Fitting a nanobody to a DUF317 domain

A site that mixes nonpolar and charged side chains poses a double problem: a binder must cover the greasy surface closely while leaving each charge with either water or a partner. The target here, a DUF317 domain-containing protein from Micromonosporaceae, presented such a site to a nanobody.

Target sequence: MATDLGDPAATWRDSNHRWRIEAYRSPDLRFAVYATNGTTESAPLWLLGMPALARWLAYQQIDVDSLEID

Starting nanobody: QVQLQESGGGLVQPGGSLRLSCAASGFTFSKSIMSWVRQAPGEGREWVSFILGSSSLKYYADSVKGRFTIARDNVKNTLYLLMDSLKSDDTAVYYCAKISVSRYSGGEIYWGQGTQVTVSS

Modelled complex:
């Protein structure tokens, strides 16, 4: 799925370095989220569109001010 | 009572520049995802750019990357889109949008009324 979208347009992480988020250019925007422990990463959770990303951030209680460029 | 008011649109020649503004009220501006979305006649809406957090986490559509700059002023609660090297393909209504990341309303999108940008020789 990620290979069909090419390289991510942007990559971010949370300040605790538990999550890495990739944003992909597509008509509806797509995001891949990876749980990480610093050495390994999970399979991606795919989020379709800005509403899905926003709901996920809210569910995880991630403050958008805490996100960083990866 | 989220309020978003866009301004700064107009008629401009190809190669010209415009600065769009979006005055925001009724929510905590600095803790929201803010974005610009455009809609050309007869087309769907296109996410042009969005900004997360204070200022460094930005996204641009390929069609505008290198020409457009999104910026936010958290003191004035104002979102900007600086548009350079405008092309006829940039002709559209440009909407300011706030996307909620709050626990109770995450994913809700609030739209302004739009400002028309027309690039024509």

Residues are numbered sequentially along each chain, not by an antibody scheme. All structures were predicted, and each mutation's effect was inferred from the modelled interface rather than measured.

At the start, the nanobody's Ile33, Trp47, Phe50 and Leu52 covered a hydrophobic patch formed by target Trp12, Leu29, Phe31 and Met50. Its third binding loop, CDR3, rested on a helix bearing target Pro51 and Ala54. Binder Lys31 formed salt bridges with target Asp63 and Asp65, and binder Asp62 paired with target Arg25.

1. With arginine in place of Lys58 and leucine in place of Ile109, computed binding went down. Lys58 had only grazed target Ala10, whereas Ile109 had rested against target Pro51. The variant could not be placed reliably, leaving the cause unclear, and the starting sequence remained the working design.

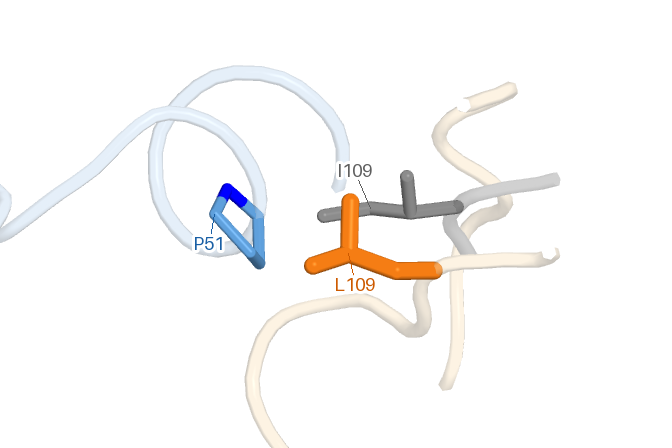
Leucine (orange) in place of binder Ile109 (gray), beside target Pro51 (blue). In every panel, a dashed line is a polar contact in that particular model; only those that persist from model to model count as bonds in the text.

2. Leucine in place of Ser100 and tryptophan in place of Gly107 sent computed binding sharply down. Both original CDR3 residues had lain just at the surface of the target helix, near Ala54. Larger side chains may have crowded it, but no dependable structure emerged to show this.

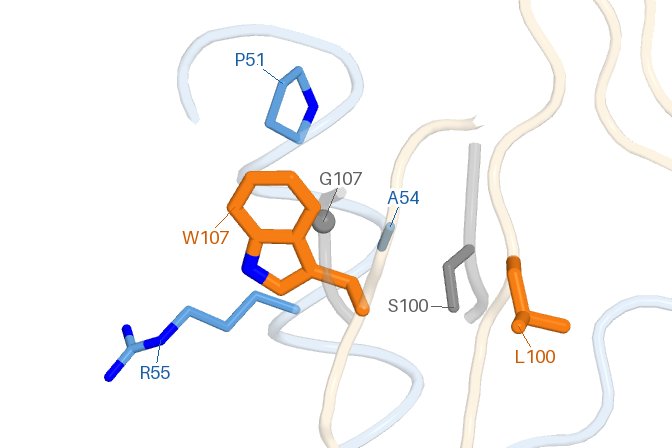
Tryptophan in place of Gly107 and leucine in place of Ser100, with target Pro51, Ala54 and Arg55.

3. With leucine in place of Ser30 and valine in place of Ile99, computed binding went up. Position 30 stayed peripheral, near target Asp65. Valine, although smaller than isoleucine, turned a glancing contact with target Met50 into close packing, suggesting a better nonpolar fit. Either mutation could have contributed, and both entered the working design.

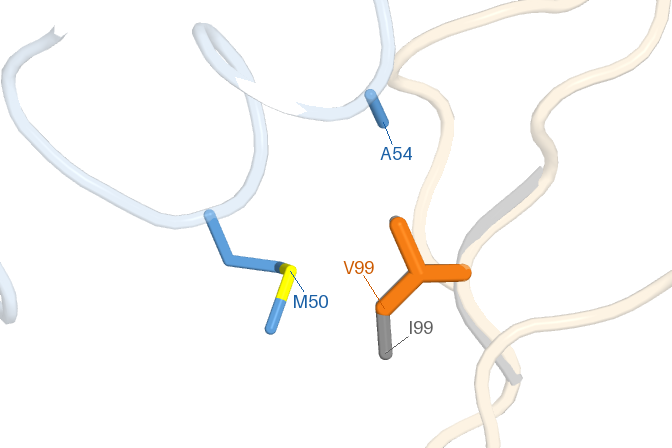
Valine in place of Ile99, with target Met50 and Ala54.

4. The next variant carried tyrosine in place of Gly53 and tryptophan in place of Ser102, and computed binding fell steeply. The rings merely brushed target Asp65 and Ala58, respectively. Binder Leu52 gained contact with target Leu67, but the backbone of binder Ser54 lost its hydrogen bond to Asp65.

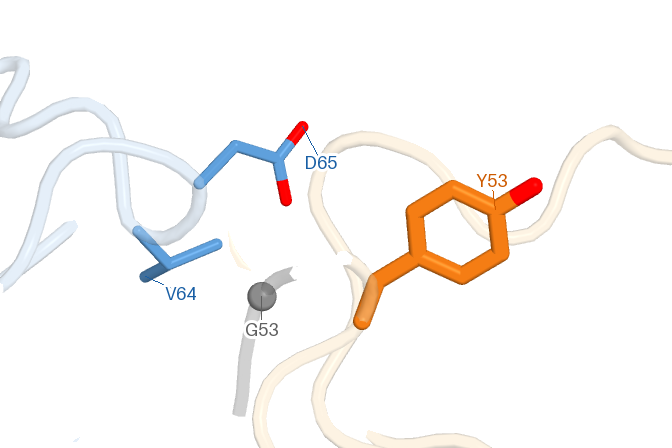
Tyrosine in place of Gly53, with target Val64 and Asp65.

5. Phenylalanine in place of binder Leu57, together with tyrosine in place of Ile109, drove computed binding far down. The leucine had nestled between target Trp12 and residues Leu67 to Ile69, while Ile109 had met target Pro51. Rigid rings may have fitted these places poorly, though the variant's position was uncertain.

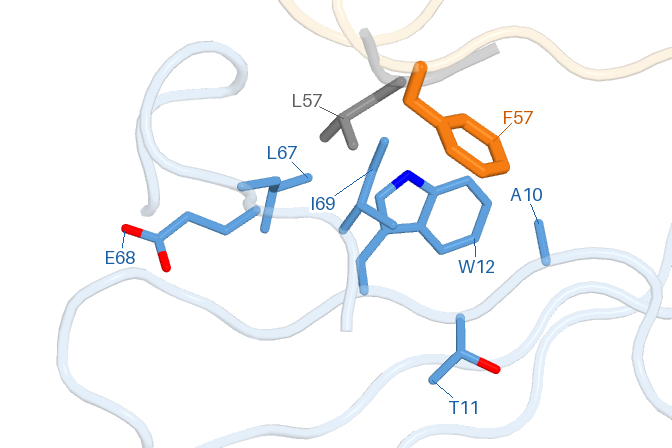
Phenylalanine in place of binder Leu57, with target Trp12, Leu67, Glu68 and Ile69.

6. When tyrosine in place of Gly53 was paired with isoleucine in place of Ser102, computed binding went down. Isoleucine scarcely reached target Ala58. Tyrosine now lay against target Asp65, yet binder Ser54 again lost its hydrogen bond there. The repeated loss suggested that glycine's flexibility helped CDR2 present its backbone to the target.

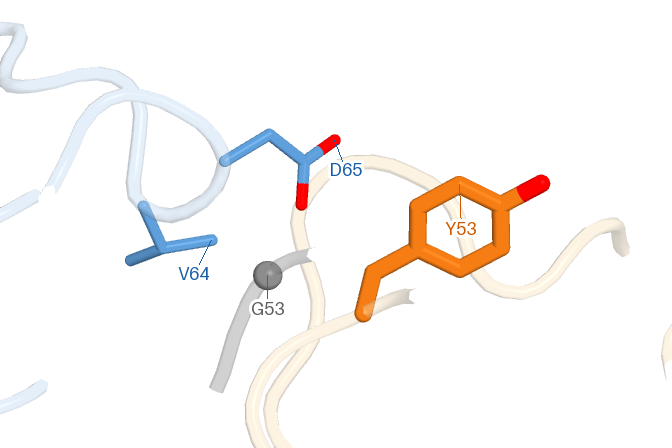
Tyrosine in place of Gly53, beside target Val64 and Asp65.

7. Leucine in place of Tyr59 and tryptophan in place of Gly107 brought a large drop in computed binding. Tyr59 had spanned target Ala9, Arg25 and Leu29, and Gly107 had skimmed the helix. Lost aromatic surface and added bulk were both plausible causes, but the modelled complex was too uncertain to separate them.

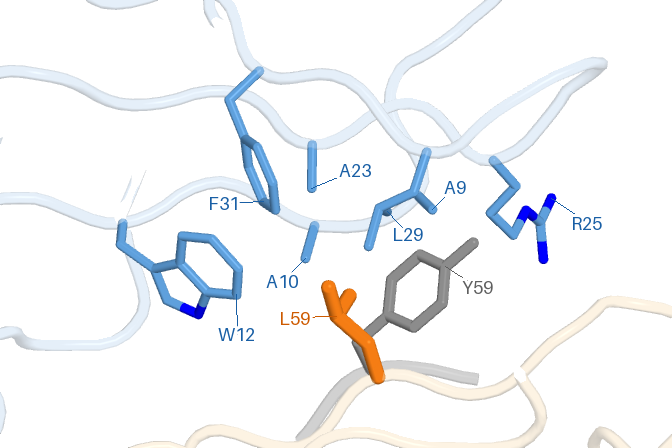
Leucine in place of Tyr59, with target Ala9, Arg25 and Leu29.

8. With glutamine in place of Phe50 and asparagine in place of Tyr59, computed binding went far down. No reliable arrangement was found. Phe50 had covered target Trp12, Leu29, Phe31 and Met50, with Tyr59 sharing Leu29. Polar amides, which are costly to remove from water, were probably poor substitutes on this patch.

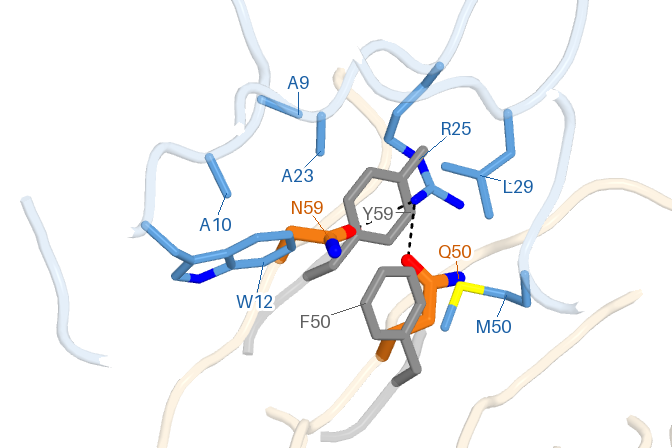
Asparagine in place of Tyr59 and glutamine in place of Phe50, with target Trp12, Arg25, Leu29 and Met50.

9. Arginine in place of Ser54 and isoleucine in place of binder Leu57 sent computed binding sharply up. Where serine had offered a backbone hydrogen bond, arginine lay along target Asp65, formed a salt bridge with it and bonded backbone to backbone. Isoleucine kept leucine's partners. Binder Leu52, Ser55 and Val101 gained contacts with target Leu67, Ile69 and Ala58, respectively, although binder Lys31 released target Asp63. The gain may have reflected both charge pairing and closer seating, and both mutations joined the working design.

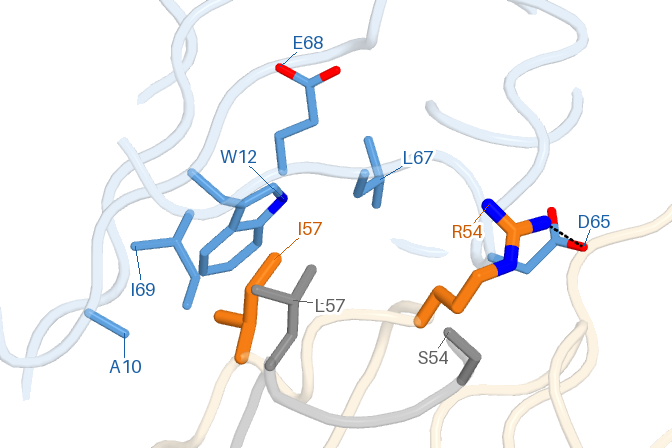
Isoleucine in place of binder Leu57 and arginine in place of Ser54, with target Trp12, Asp65, Leu67 and Ile69.

10. A variant with leucine in place of Ser55 and glutamate in place of Val101 showed much lower computed binding. Leucine preserved the contact with target Ile69. Valine had sat among target Ala54, Leu57, Ala58 and Val64, where glutamate found no lasting hold, presumably because burying its charge was unfavorable. Binder Arg54 also lost its salt bridge.

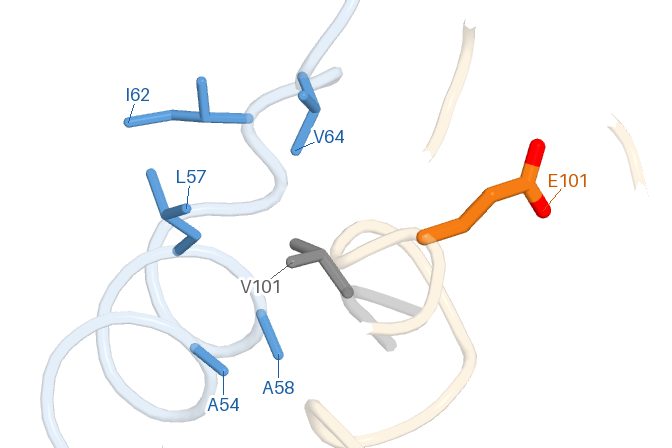
Glutamate in place of Val101, with target Ala54, Leu57, Ala58 and Val64.

11. With arginine in place of Lys31 and phenylalanine in place of Gly107, computed binding dropped steeply. Arginine retained the positive charge but not the salt bridge to target Asp65. Phenylalanine covered target Pro51, Ala54 and Arg55, while binder Leu52 traded target Trp12 for Val64. The added surface apparently did not repay these losses.

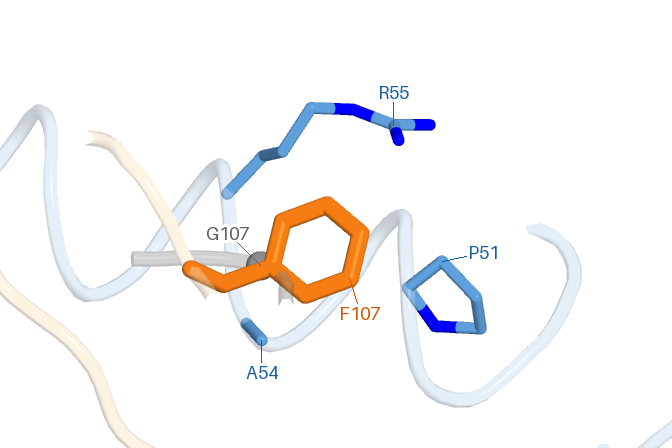
Phenylalanine in place of Gly107, with target Pro51, Ala54 and Arg55.

12. Tyrosine in place of Ser32 and methionine in place of Gly106 lowered computed binding. Tyrosine, like serine, hardly met target Val64, while methionine reached across target Arg55 and Ala58. However, binder Arg54 lost its backbone bond, and binder Ile33 and Ser55 parted from target Val64 and Ile69, suggesting a shifted fit.

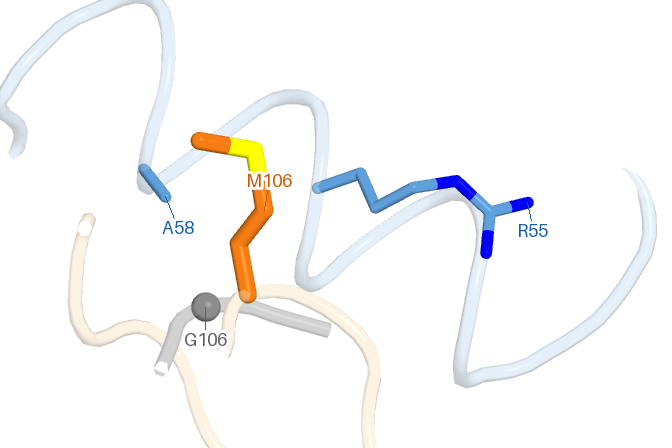
Methionine in place of Gly106, with target Arg55 and Ala58.

13. Given isoleucine in place of Gly106 and threonine in place of Gly107, computed binding went far down. Isoleucine found no stable partner, though threonine hydrogen-bonded to the backbone of target Pro51. Binder Arg54 and Tyr60 lost their backbone bonds to target Asp65 and Arg25. Branched residues may have restricted a loop shape that the glycines allowed.

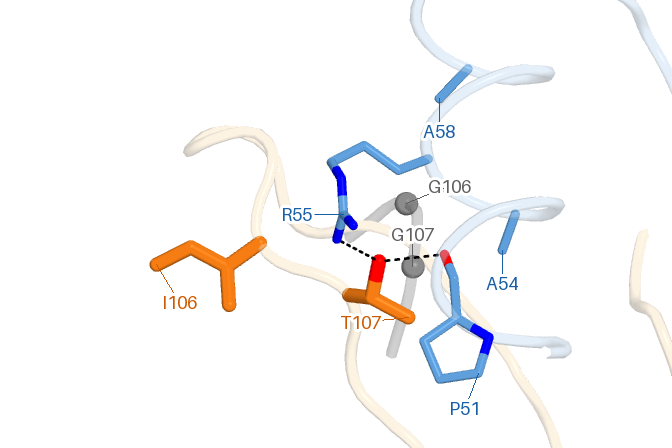
Threonine in place of Gly107 and isoleucine in place of Gly106, with target Pro51, Ala54, Arg55 and Ala58.

14. Tyrosine in place of Phe50, combined with threonine in place of Ile109, reduced computed binding greatly. The ring kept target Leu29 and Met50 but lost Trp12 and Phe31, perhaps because its hydroxyl suited the nonpolar patch poorly. The smaller threonine let go of target Pro51, and the backbone bond of binder Arg54 disappeared.

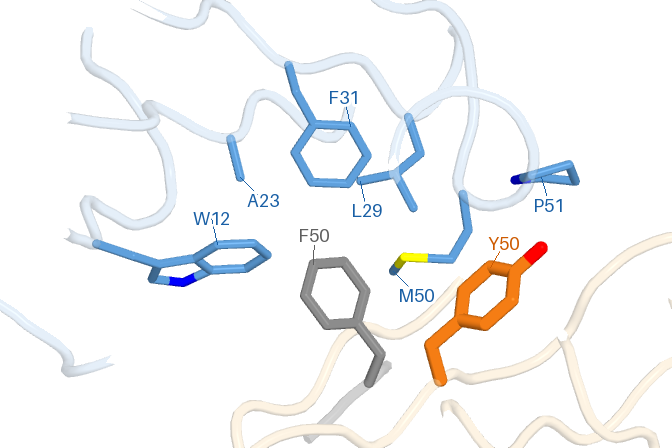
Tyrosine in place of Phe50, with target Trp12, Leu29, Phe31 and Met50.

15. With lysine in place of Arg54 and leucine in place of Gly107, computed binding fell sharply. Lysine, lacking arginine's broad hydrogen-bonding tip, only grazed target Asp65. Leucine settled against the helix, but binder Leu52, Ser55 and Val101 lost target Trp12, Ile69 and Val64, respectively. Conserving charge had not conserved the contacts in this variant.

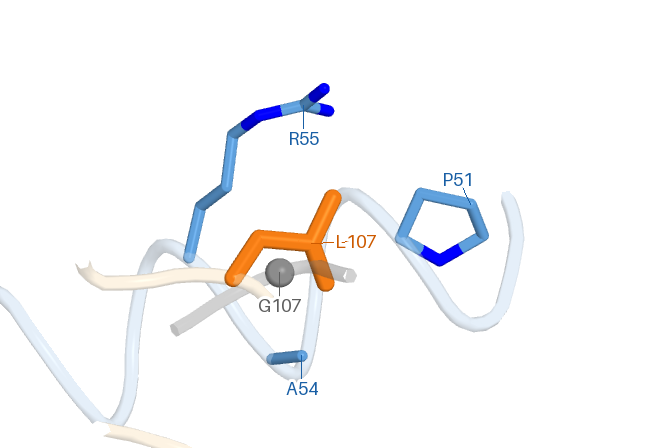
Leucine in place of Gly107, with target Pro51, Ala54 and Arg55.

16. Serine in place of Leu30, a reversion, and tyrosine in place of Gly107 took computed binding far down. Position 30 remained marginal. Tyrosine covered target Pro51, Ala54 and Arg55, but binder Arg54 lost its salt bridge, suggesting that bulk against the helix disturbed CDR2.

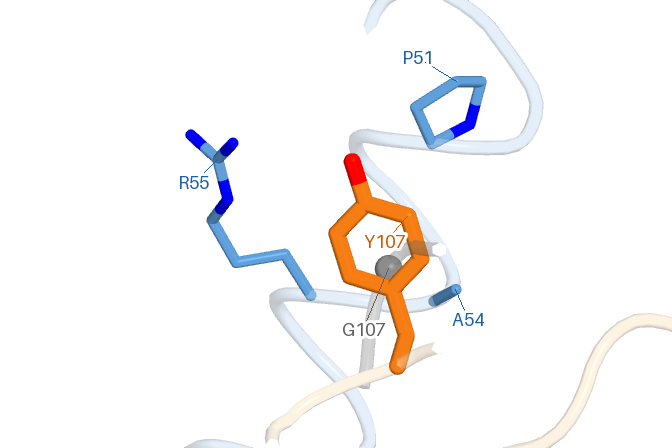
Tyrosine in place of Gly107, with target Pro51, Ala54 and Arg55.

The best design was variant 9, carrying Leu30, Arg54, Ile57 and Val99. Its computed binding stood far above that of the start, and its interface was predicted with confidence.

Final nanobody: QVQLQESGGGLVQPGGSLRLSCAASGFTFLKSIMSWVRQAPGEGREWVSFILGRSSIKYYADSVKGRFTIARDNVKNTLYLLMDSLKSDDTAVYYCAKVSVSRYSGGEIYWGQGTQVTVSS

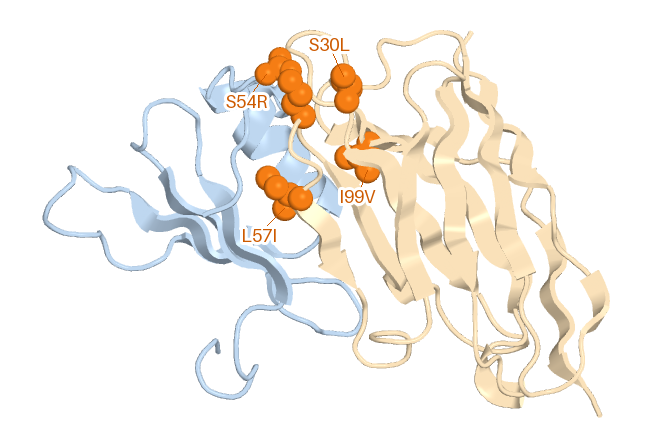
The final complex, with the target pale blue, the binder pale orange and the mutated side chains as orange spheres.

The predictions favored a nonpolar core, with binder Phe50 on the target patch around Trp12 and Met50, supported by Ile33, Trp47, Leu52 and the ring of Tyr59. Branched aliphatic residues suited binder positions 57, 99, 101 and 109. At target Asp65, the preferred arrangement combined salt bridges from binder Lys31 and Arg54 with a backbone hydrogen bond. The predictions disfavored polar replacements at binder positions 50, 101 and 109, and larger residues in place of Gly53, Gly106 and Gly107, where new contacts came with losses elsewhere. Because mutations were always tested in pairs, each single-position preference remained an inference.